User: The target is a bacterial type II toxin-antitoxin system toxin of the RelE/ParE family: MKRISAFFFATEGGSEPVRQWLVELGNPDKRIIGEDIKVIEFGWPRDYHPPSLVKNLDGAVCEVRSNISDKRIARVLFAVIGSEMILLHGFIKKSQKTPKPDLDLAKDRLKQYQRSHRHGKK

The starting binder is a nanobody: EVQLVESGGGVVQPGGSLRLSCAASGFTLSDYWMYWYRQAAGIERELIARISPSGLIFYVDSVKGRFTISRDNSENTMYLQMNSLRAEDTGLYYCAKPSSPNTVLSVDRIWGQGTLVTVSS

Backbone model:
């Protein structure tokens, strides 16, 4: 049974940036990334391999690292809230460190999500 | 065979209401994140609402407070109650299913045929 359940962040206008990005990547890359996220869903917070699959970044934001086609590394920034794994931002690695604009974007999206769902829960 | 059949569209005046249905067959609707999208002429389909297997619901800002997503698991049917309709709500309304119960492994959508909603005076 999954320990956490992944889902895509949706903007206030209904855009789903990580889903759209995965569609643009296509197979086999979207399948590789999806299988890595599935490993995290079943093993969160520590029972997954390799341990390097996830990197904790700043605050609540974490990163999935997937080895995809053409020797590239895809990164998906996410947060876990309760039993939910919200997928915030995806990009292809161009440097060893997560660039500040990508991290800031994920943190902003997490704030958007938390504000909306705090009010929507009643 | 997986099928999604939308119904309930029609012509309505601004401020009116419609209830859309999405009848599902070939799978158990409550096992999946289910979606409502709409498409106005000349625009890409846009997500408007979604419901998770556990009942977590999301609406885009433009419909929040006016539309209500729900489902009836015994009828394997999802609904969209649309109130206070506006001219900008005009378009084709689609329900959609991910291709697998693992939402992340399935970024593609399986679509119904769509049901047309026209809001005009």
């Amino acid at each position: 049974m999954k320990r956490i359940s992944a889902f895509f962040f949706a903007t206030e206008g209904g855009s789903e940036p990580v889903r759209q990005w995965l569609v643009e990547l296509g197979n086999p890359d979207k399948r590789i990334i999806g299988e890595d996220i599935k490993v995290i869903e079943f093993g969160w917070p520590r029972d997954y391999h390799p341990p390097s699959l996830v990197k904790n970044l700043d605050g609540a934001v974490c990163e999935v690292r997937s080895n995809i086609s053409d020797k590239r590394i895809a990164r998906v920034l996410f947060a876990v809230i309760g039993s939910e794994m919200i997928l915030l931002h995806g990009f292809i690695k161009k440097s060893q460190k997560t660039p500040k604009p990508d991290l800031d974007l994920a943190k902003d999206r997490l704030k958007q999500y938390q504000r909306s769902h705090r009010h929507g829960k009643k | 065979e997986v099928q999604l059949v939308e119904s309930g569209g029609g012509v309505v005046q601004p401020g009116g209401s419609l209830r859309l249905s999405c009848a599902a067959s070939g799978f158990t609707l409550s096992d999946y994140w289910m979606y409502w999208y709409r498409q106005a002429a000349g625009i890409e389909r846009e997500l408007i609402a979604r419901i998770s297997p556990s009942g977590l619901i999301f609406y885009v800002d433009s419909v929040k407070g006016r539309f209500t997503i729900s489902r009836d698991n015994s009828e394997n049917t999802m609904y969209l109650q649309m109130n206070s309709l506006r001219a900008e709500d005009t378009g084709l309304y689609y329900c959609a299913k991910p291709s697998s119960p693992n939402t992340v492994l399935s970024v593609d959508r399986i679509w119904g045929q769509g049901t047309l909603v026209t809001v005009s005076s």

Where do they meet?

Expert: Structures and outcomes here are all computed, not measured. Numbering runs sequentially along each chain, without an antibody scheme.

The binder's CDR3 lays V104, L105 and V107 against target helices bearing L22, V23, G34 and I37, while binder D108 pairs with target K30. On a target strand, F7 meets binder W33 and F8 meets binder T103 and V107. Binder R50 hydrogen-bonds to the backbone of target F8 and, like binder R109, forms a salt bridge with target E16. The binder's framework covers the target loop around G13.

User: Trial 1 is W33->R + N102->Y + V107->F. Does it disrupt association relative to the parent, meaning the best design so far?

Expert: Yes, association is predicted to suffer. In the parent, binder W33 rests on target F7, binder N102 grazes the surface, and binder V107 nestles among target F8, R19, L22, V23 and K30. The variant cannot be placed reliably. Phenylalanine may crowd that niche, or arginine may replace the aromatic contact poorly, but the effects cannot be separated.

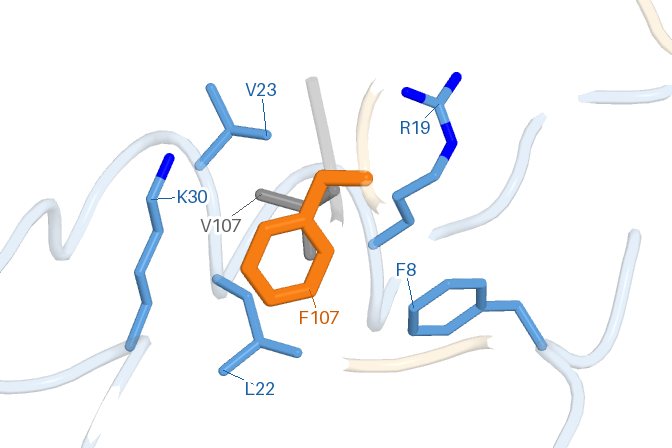
Binder V107->F, with the old side chain gray, the new one orange, and target F8, R19, L22, V23 and K30 blue. Here and below, any dashes link polar atoms that lie close in one sampled model; a bond that most other predictions lack is treated as absent in the text.

User: Tell me whether trial 2, V104->K + L105->Q + V107->Y, gains or loses affinity.

Expert: It loses a great deal of predicted affinity. Binder V104 and L105 normally lie over target G34, whose lack of a side chain lets them approach closely. No dependable complex emerges for the variant. Adding charge, polarity and bulk together probably spoils this hydrophobic fit.

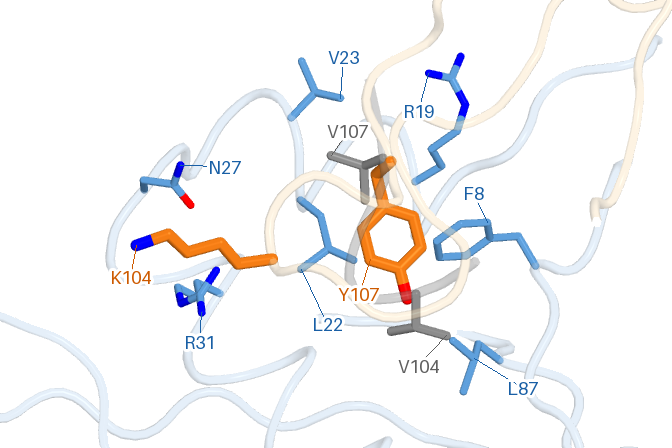
Binder V107->Y and V104->K, overlaid on the parent's pose near target F8, R19, L22, V23 and L87.

User: True or false: in trial 3, R50->E would favor binding.

Expert: False; it is expected to disfavor binding strongly. Binder R50 engages both target E16 and the backbone of F8. The variant's placement is uncertain, but glutamate cannot donate arginine's hydrogen bonds and would likely repel E16.

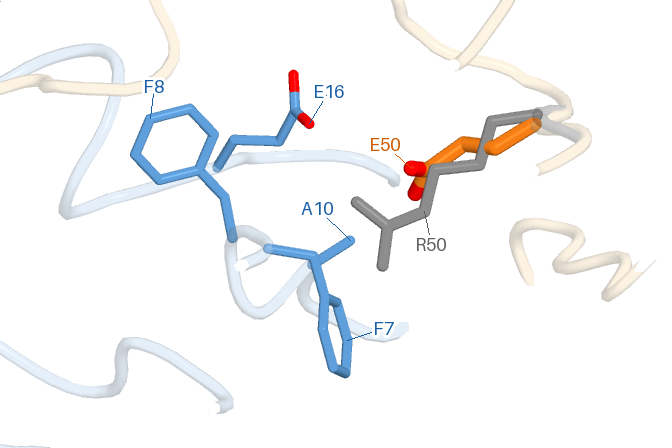
Binder R50->E, overlaid on the parent's pose beside target F7, F8, A10 and E16.

User: I'm curious whether trial 4, N102->H + T103->V + R109->Y, leaves the target bound more firmly.

Expert: No, about as firmly, by prediction. Binder H102 hydrogen-bonds to target K2 and leans on K38 and F42, while binder V103 keeps the contact with target F8. Binder Y109 stays against target R19, shedding both the repulsion from it and the salt bridge to E16. Gains and losses may cancel, and the parent stays.

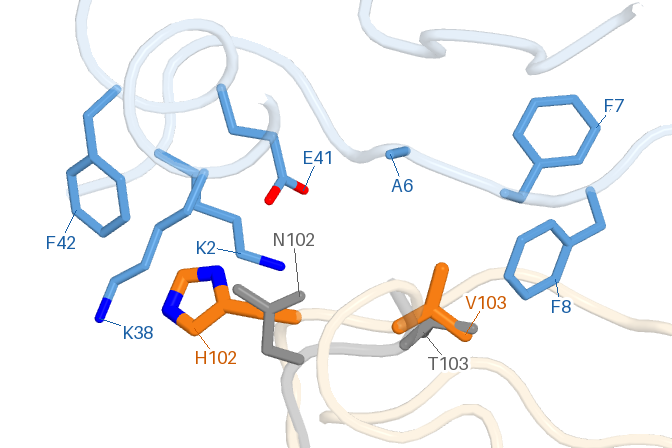
Binder N102->H and T103->V with target K2, F7, F8, K38 and F42.

User: Is binding diminished in trial 5, Y35->T + N102->T?

Expert: Yes, modelled binding is diminished. Binder Y35 only brushes target E16, and binder N102 only skims target K2, K38 and E41. With no trustworthy arrangement for the variant, such light contacts leave the loss unexplained.

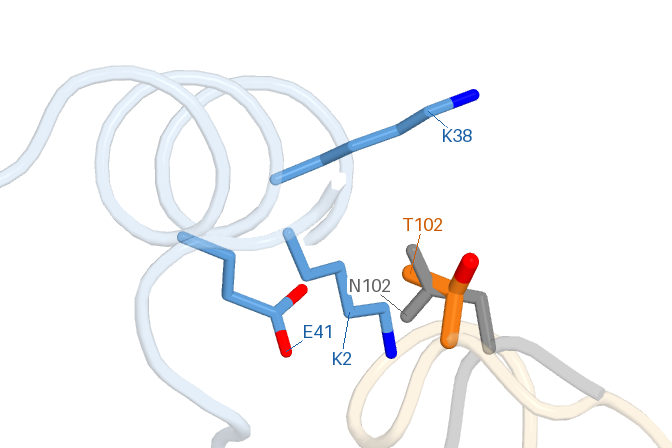
Binder N102->T near target K2, K38 and E41.

User: Does trial 6, S54->R + N102->H, disrupt association?

Expert: No, predicted association is essentially unaffected. Binder position 54 finds no lasting partner either way, and H102 again reaches target K2, K38 and F42. Elsewhere, binder L47 gains a backbone hydrogen bond to target G14, while the R50 salt bridge is among the contacts lost. Neither edit is kept.

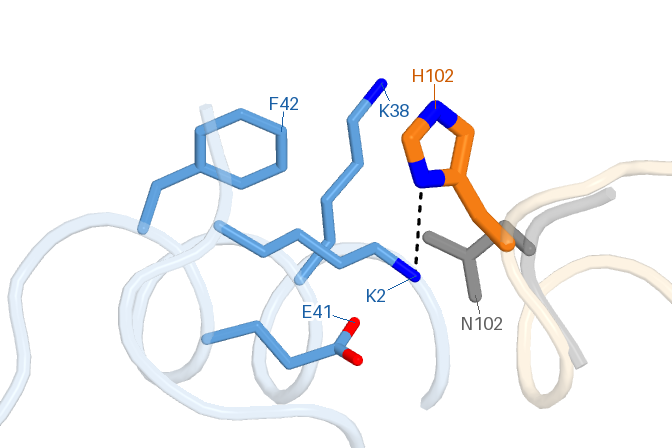
Binder N102->H beside target K2, K38, E41 and F42.

User: Does trial 7, S99->E + T103->I, gain or lose affinity?

Expert: It gains substantially in computed affinity and becomes the parent. Binder T103 touches target F8, whereas I103 spans both F7 and F8. A longer, nonpolar side chain plausibly suits these aromatic residues; valine in trial 4 reaches only F8. Binder position 99 has no stable target contact before or after, though E99 may contribute indirectly.

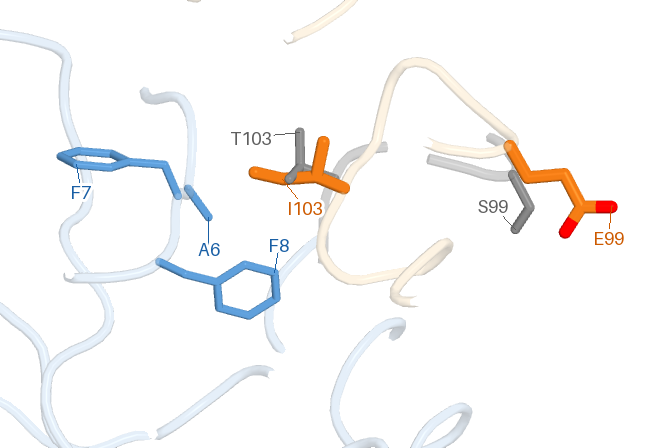
Binder T103->I and S99->E, shown with target A6, F7 and F8.

User: True or false: in trial 8, L56->R + R109->Y would favor binding.

Expert: False; the prediction is much weaker binding. Binder position 56 leaves target F7 for a salt bridge with E84 and a hydrogen bond to Y113. Binder Y109 hydrogen-bonds to target E16, but the salt bridges from both R109 and R50 disappear. Leaving E16 without these charged partners may outweigh the new contacts, although neither edit is isolated.

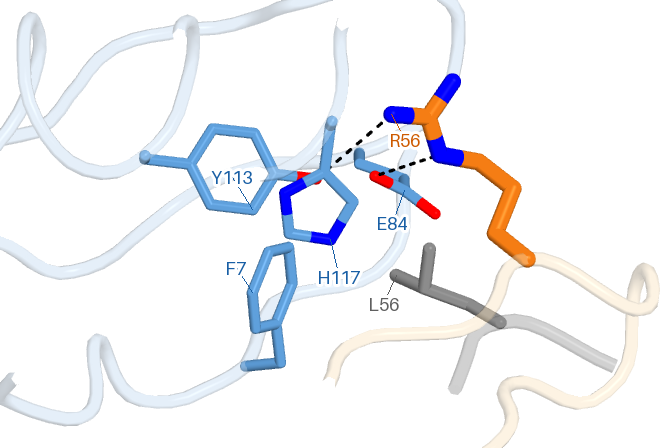
Binder L56->R among target F7, E84, Y113 and H117.

User: Does trial 9, S106->G, leave the target bound more firmly than the parent does?

Expert: Yes, more firmly in the model, so G106 is carried forward. Neither residue holds the target directly, but nearby binder V104 gains contact with target G34. Glycine permits backbone angles that serine disfavors, which may help the loop settle against the helix.

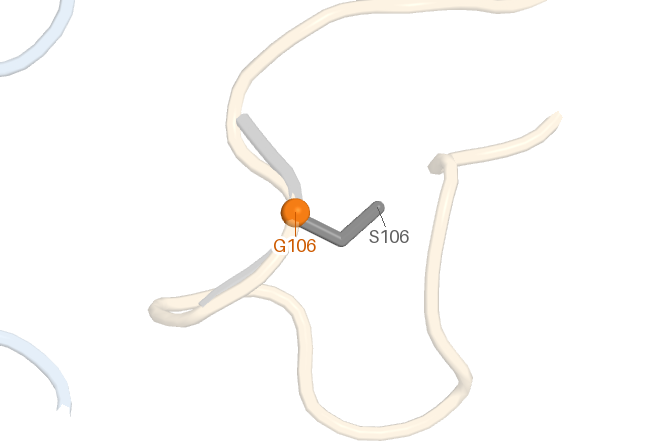
Binder S106->G, with no target residue close enough to draw.

User: Is binding diminished in trial 10, L56->F + N102->F + V104->I?

Expert: Yes, predicted binding drops sharply. In this parent, binder L56 touches target E84, binder N102 hydrogen-bonds to target E41, and binder V104 fits against target F8, G34 and I37. The variant has no reliable docking geometry. Phenylalanine cannot keep that hydrogen bond, and any of the larger side chains might crowd the interface.

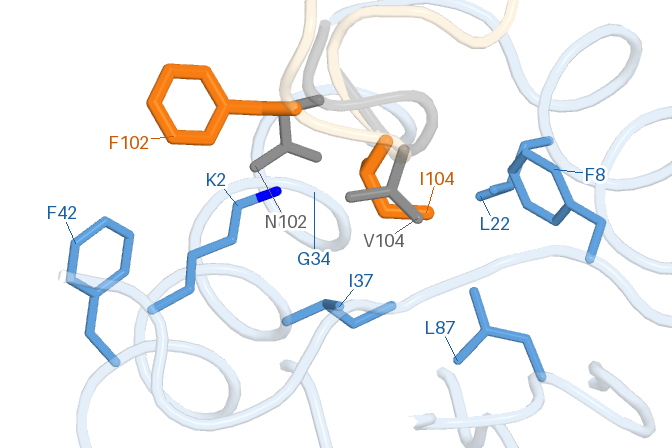
Binder V104->I and N102->F with target K2, F8, G34, I37 and F42.

User: Does trial 11, P101->S + V104->I + V107->I, disrupt association?

Expert: Yes, severely, according to the prediction. Binder S101 gains a backbone hydrogen bond with target K2, binder I104 additionally reaches target L22 and K30, and binder I107 keeps valine's partners. However, binder N102, L105 and D108 lose their links to target E41, E35 and K30, respectively. Extra bulk or the loss of proline's rigidity may shift the loop.

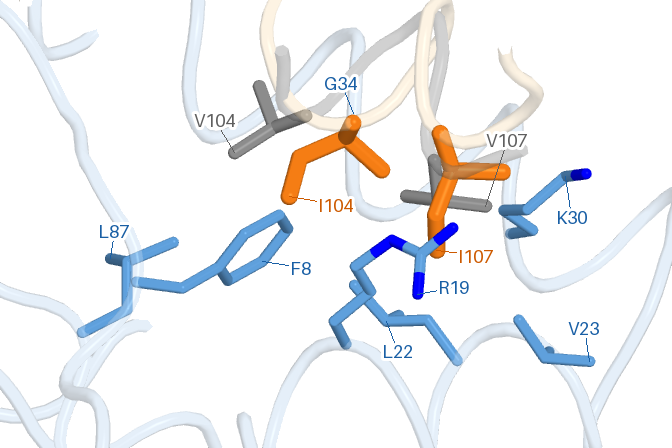
Binder V104->I and V107->I against target F8, R19, L22, V23, K30 and G34.

User: Tell me whether trial 12, R50->W, gains or loses affinity.

Expert: It loses heavily in modelled affinity. Binder W50 lies against target A10, giving up the hydrogen bond to the F8 backbone and the salt bridge with E16. Together with R50->E, this suggests that the position needs a positively charged hydrogen-bond donor, for which bulk is no substitute.

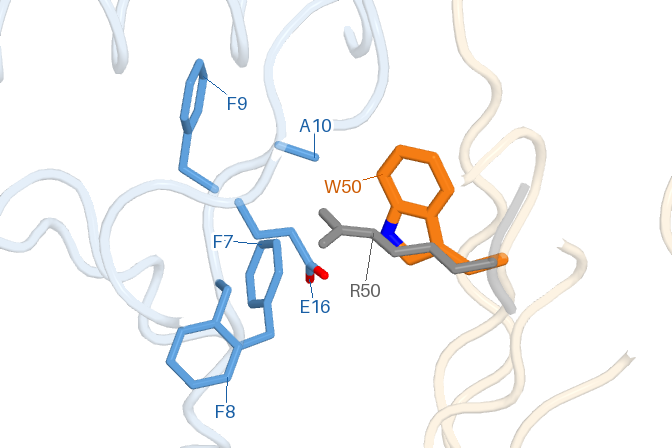
Binder R50->W beside target F7, F8, F9, A10 and E16.

User: True or false: in trial 13, N102->H alone would favor binding.

Expert: False; expected binding is about the same. Histidine trades asparagine's hydrogen bond to target E41 for one to K2, and rests against K38 and F42. The exchange appears even, so the parent keeps N102.

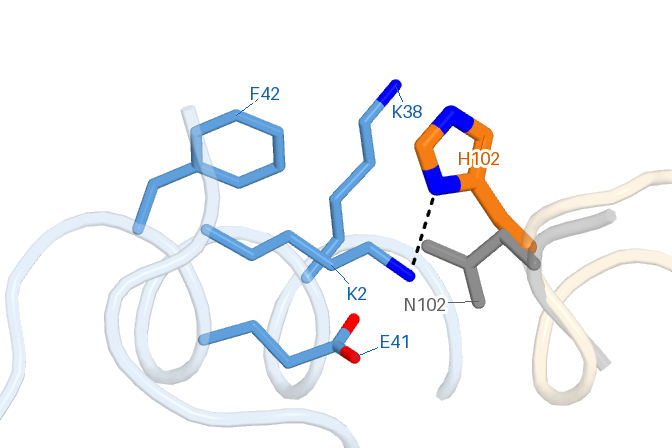
Binder N102->H with target K2, K38, E41 and F42.

User: I'm curious whether trial 14, D31->T + Y35->H + D108->E, leaves the target bound more firmly.

Expert: Yes, it is predicted to bind more firmly and becomes the parent. Binder E108 preserves the salt bridge to target K30 and, being longer, also touches V23. Binder position 31 still lacks a steady partner, and H35 grazes target E16 as tyrosine does. E108 offers the most visible explanation, but the gain belongs to the set.

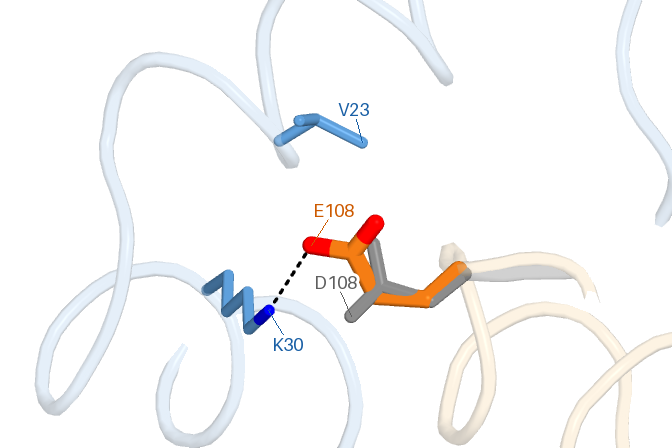
Binder D108->E next to target V23 and K30.

User: Is binding diminished in trial 15, W33->V?

Expert: Yes, computed binding is diminished, so W33 stays. Tryptophan's broad ring covers target F7, whereas valine makes no lasting target contact, probably because it is too short. Binder E108 also slips away from target V23.

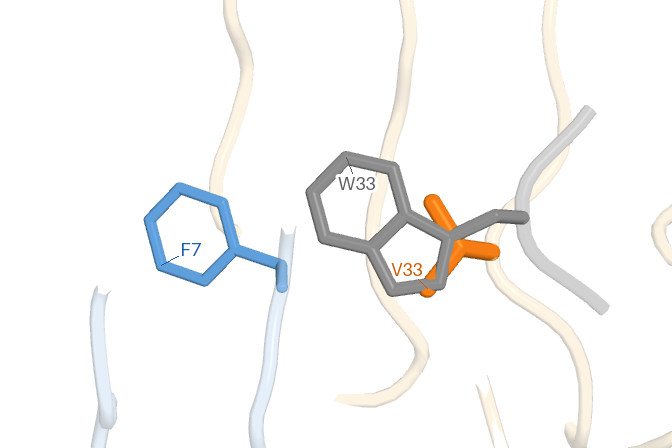
Binder W33->V near target F7.

User: Which design is best overall?

Expert: The trial 14 design, carrying D31->T + Y35->H + S99->E + T103->I + S106->G + D108->E. It is predicted to bind far better than the start, with a confidently modelled interface.

Its sequence is: EVQLVESGGGVVQPGGSLRLSCAASGFTLSTYWMHWYRQAAGIERELIARISPSGLIFYVDSVKGRFTISRDNSENTMYLQMNSLRAEDTGLYYCAKPESPNIVLGVERIWGQGTLVTVSS

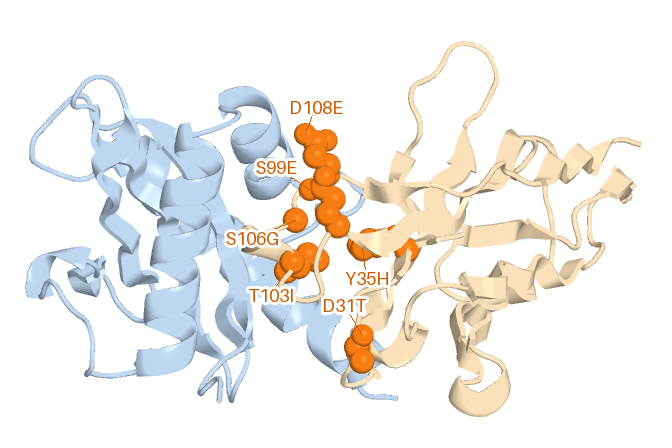
The whole final complex, with the target pale blue, the binder pale orange and side chains that differ from the start as orange spheres.

User: What does this target want from a binder?

Expert: The predictions favor closely fitted hydrophobic contact with target F7, F8 and the neighboring helices. On the binder, that means a large aromatic at 33, isoleucine at 103, leucine at 105 and compact valines at 104 and 107, with glycine at 106.

Around that patch, they favor matched charges: binder R50 for target E16 and the F8 backbone, and an acidic residue at binder 108 for target K30, with glutamate also reaching V23. Binder R109 supports the E16 pairing, though its replacement is tolerated in one combination. Binder 102 accepts asparagine or histidine.

They argue against acidic or aromatic replacements for R50 and against shrinking W33. Larger side chains at binder 56, 104 and 107 also look risky, although that evidence comes only from combined edits.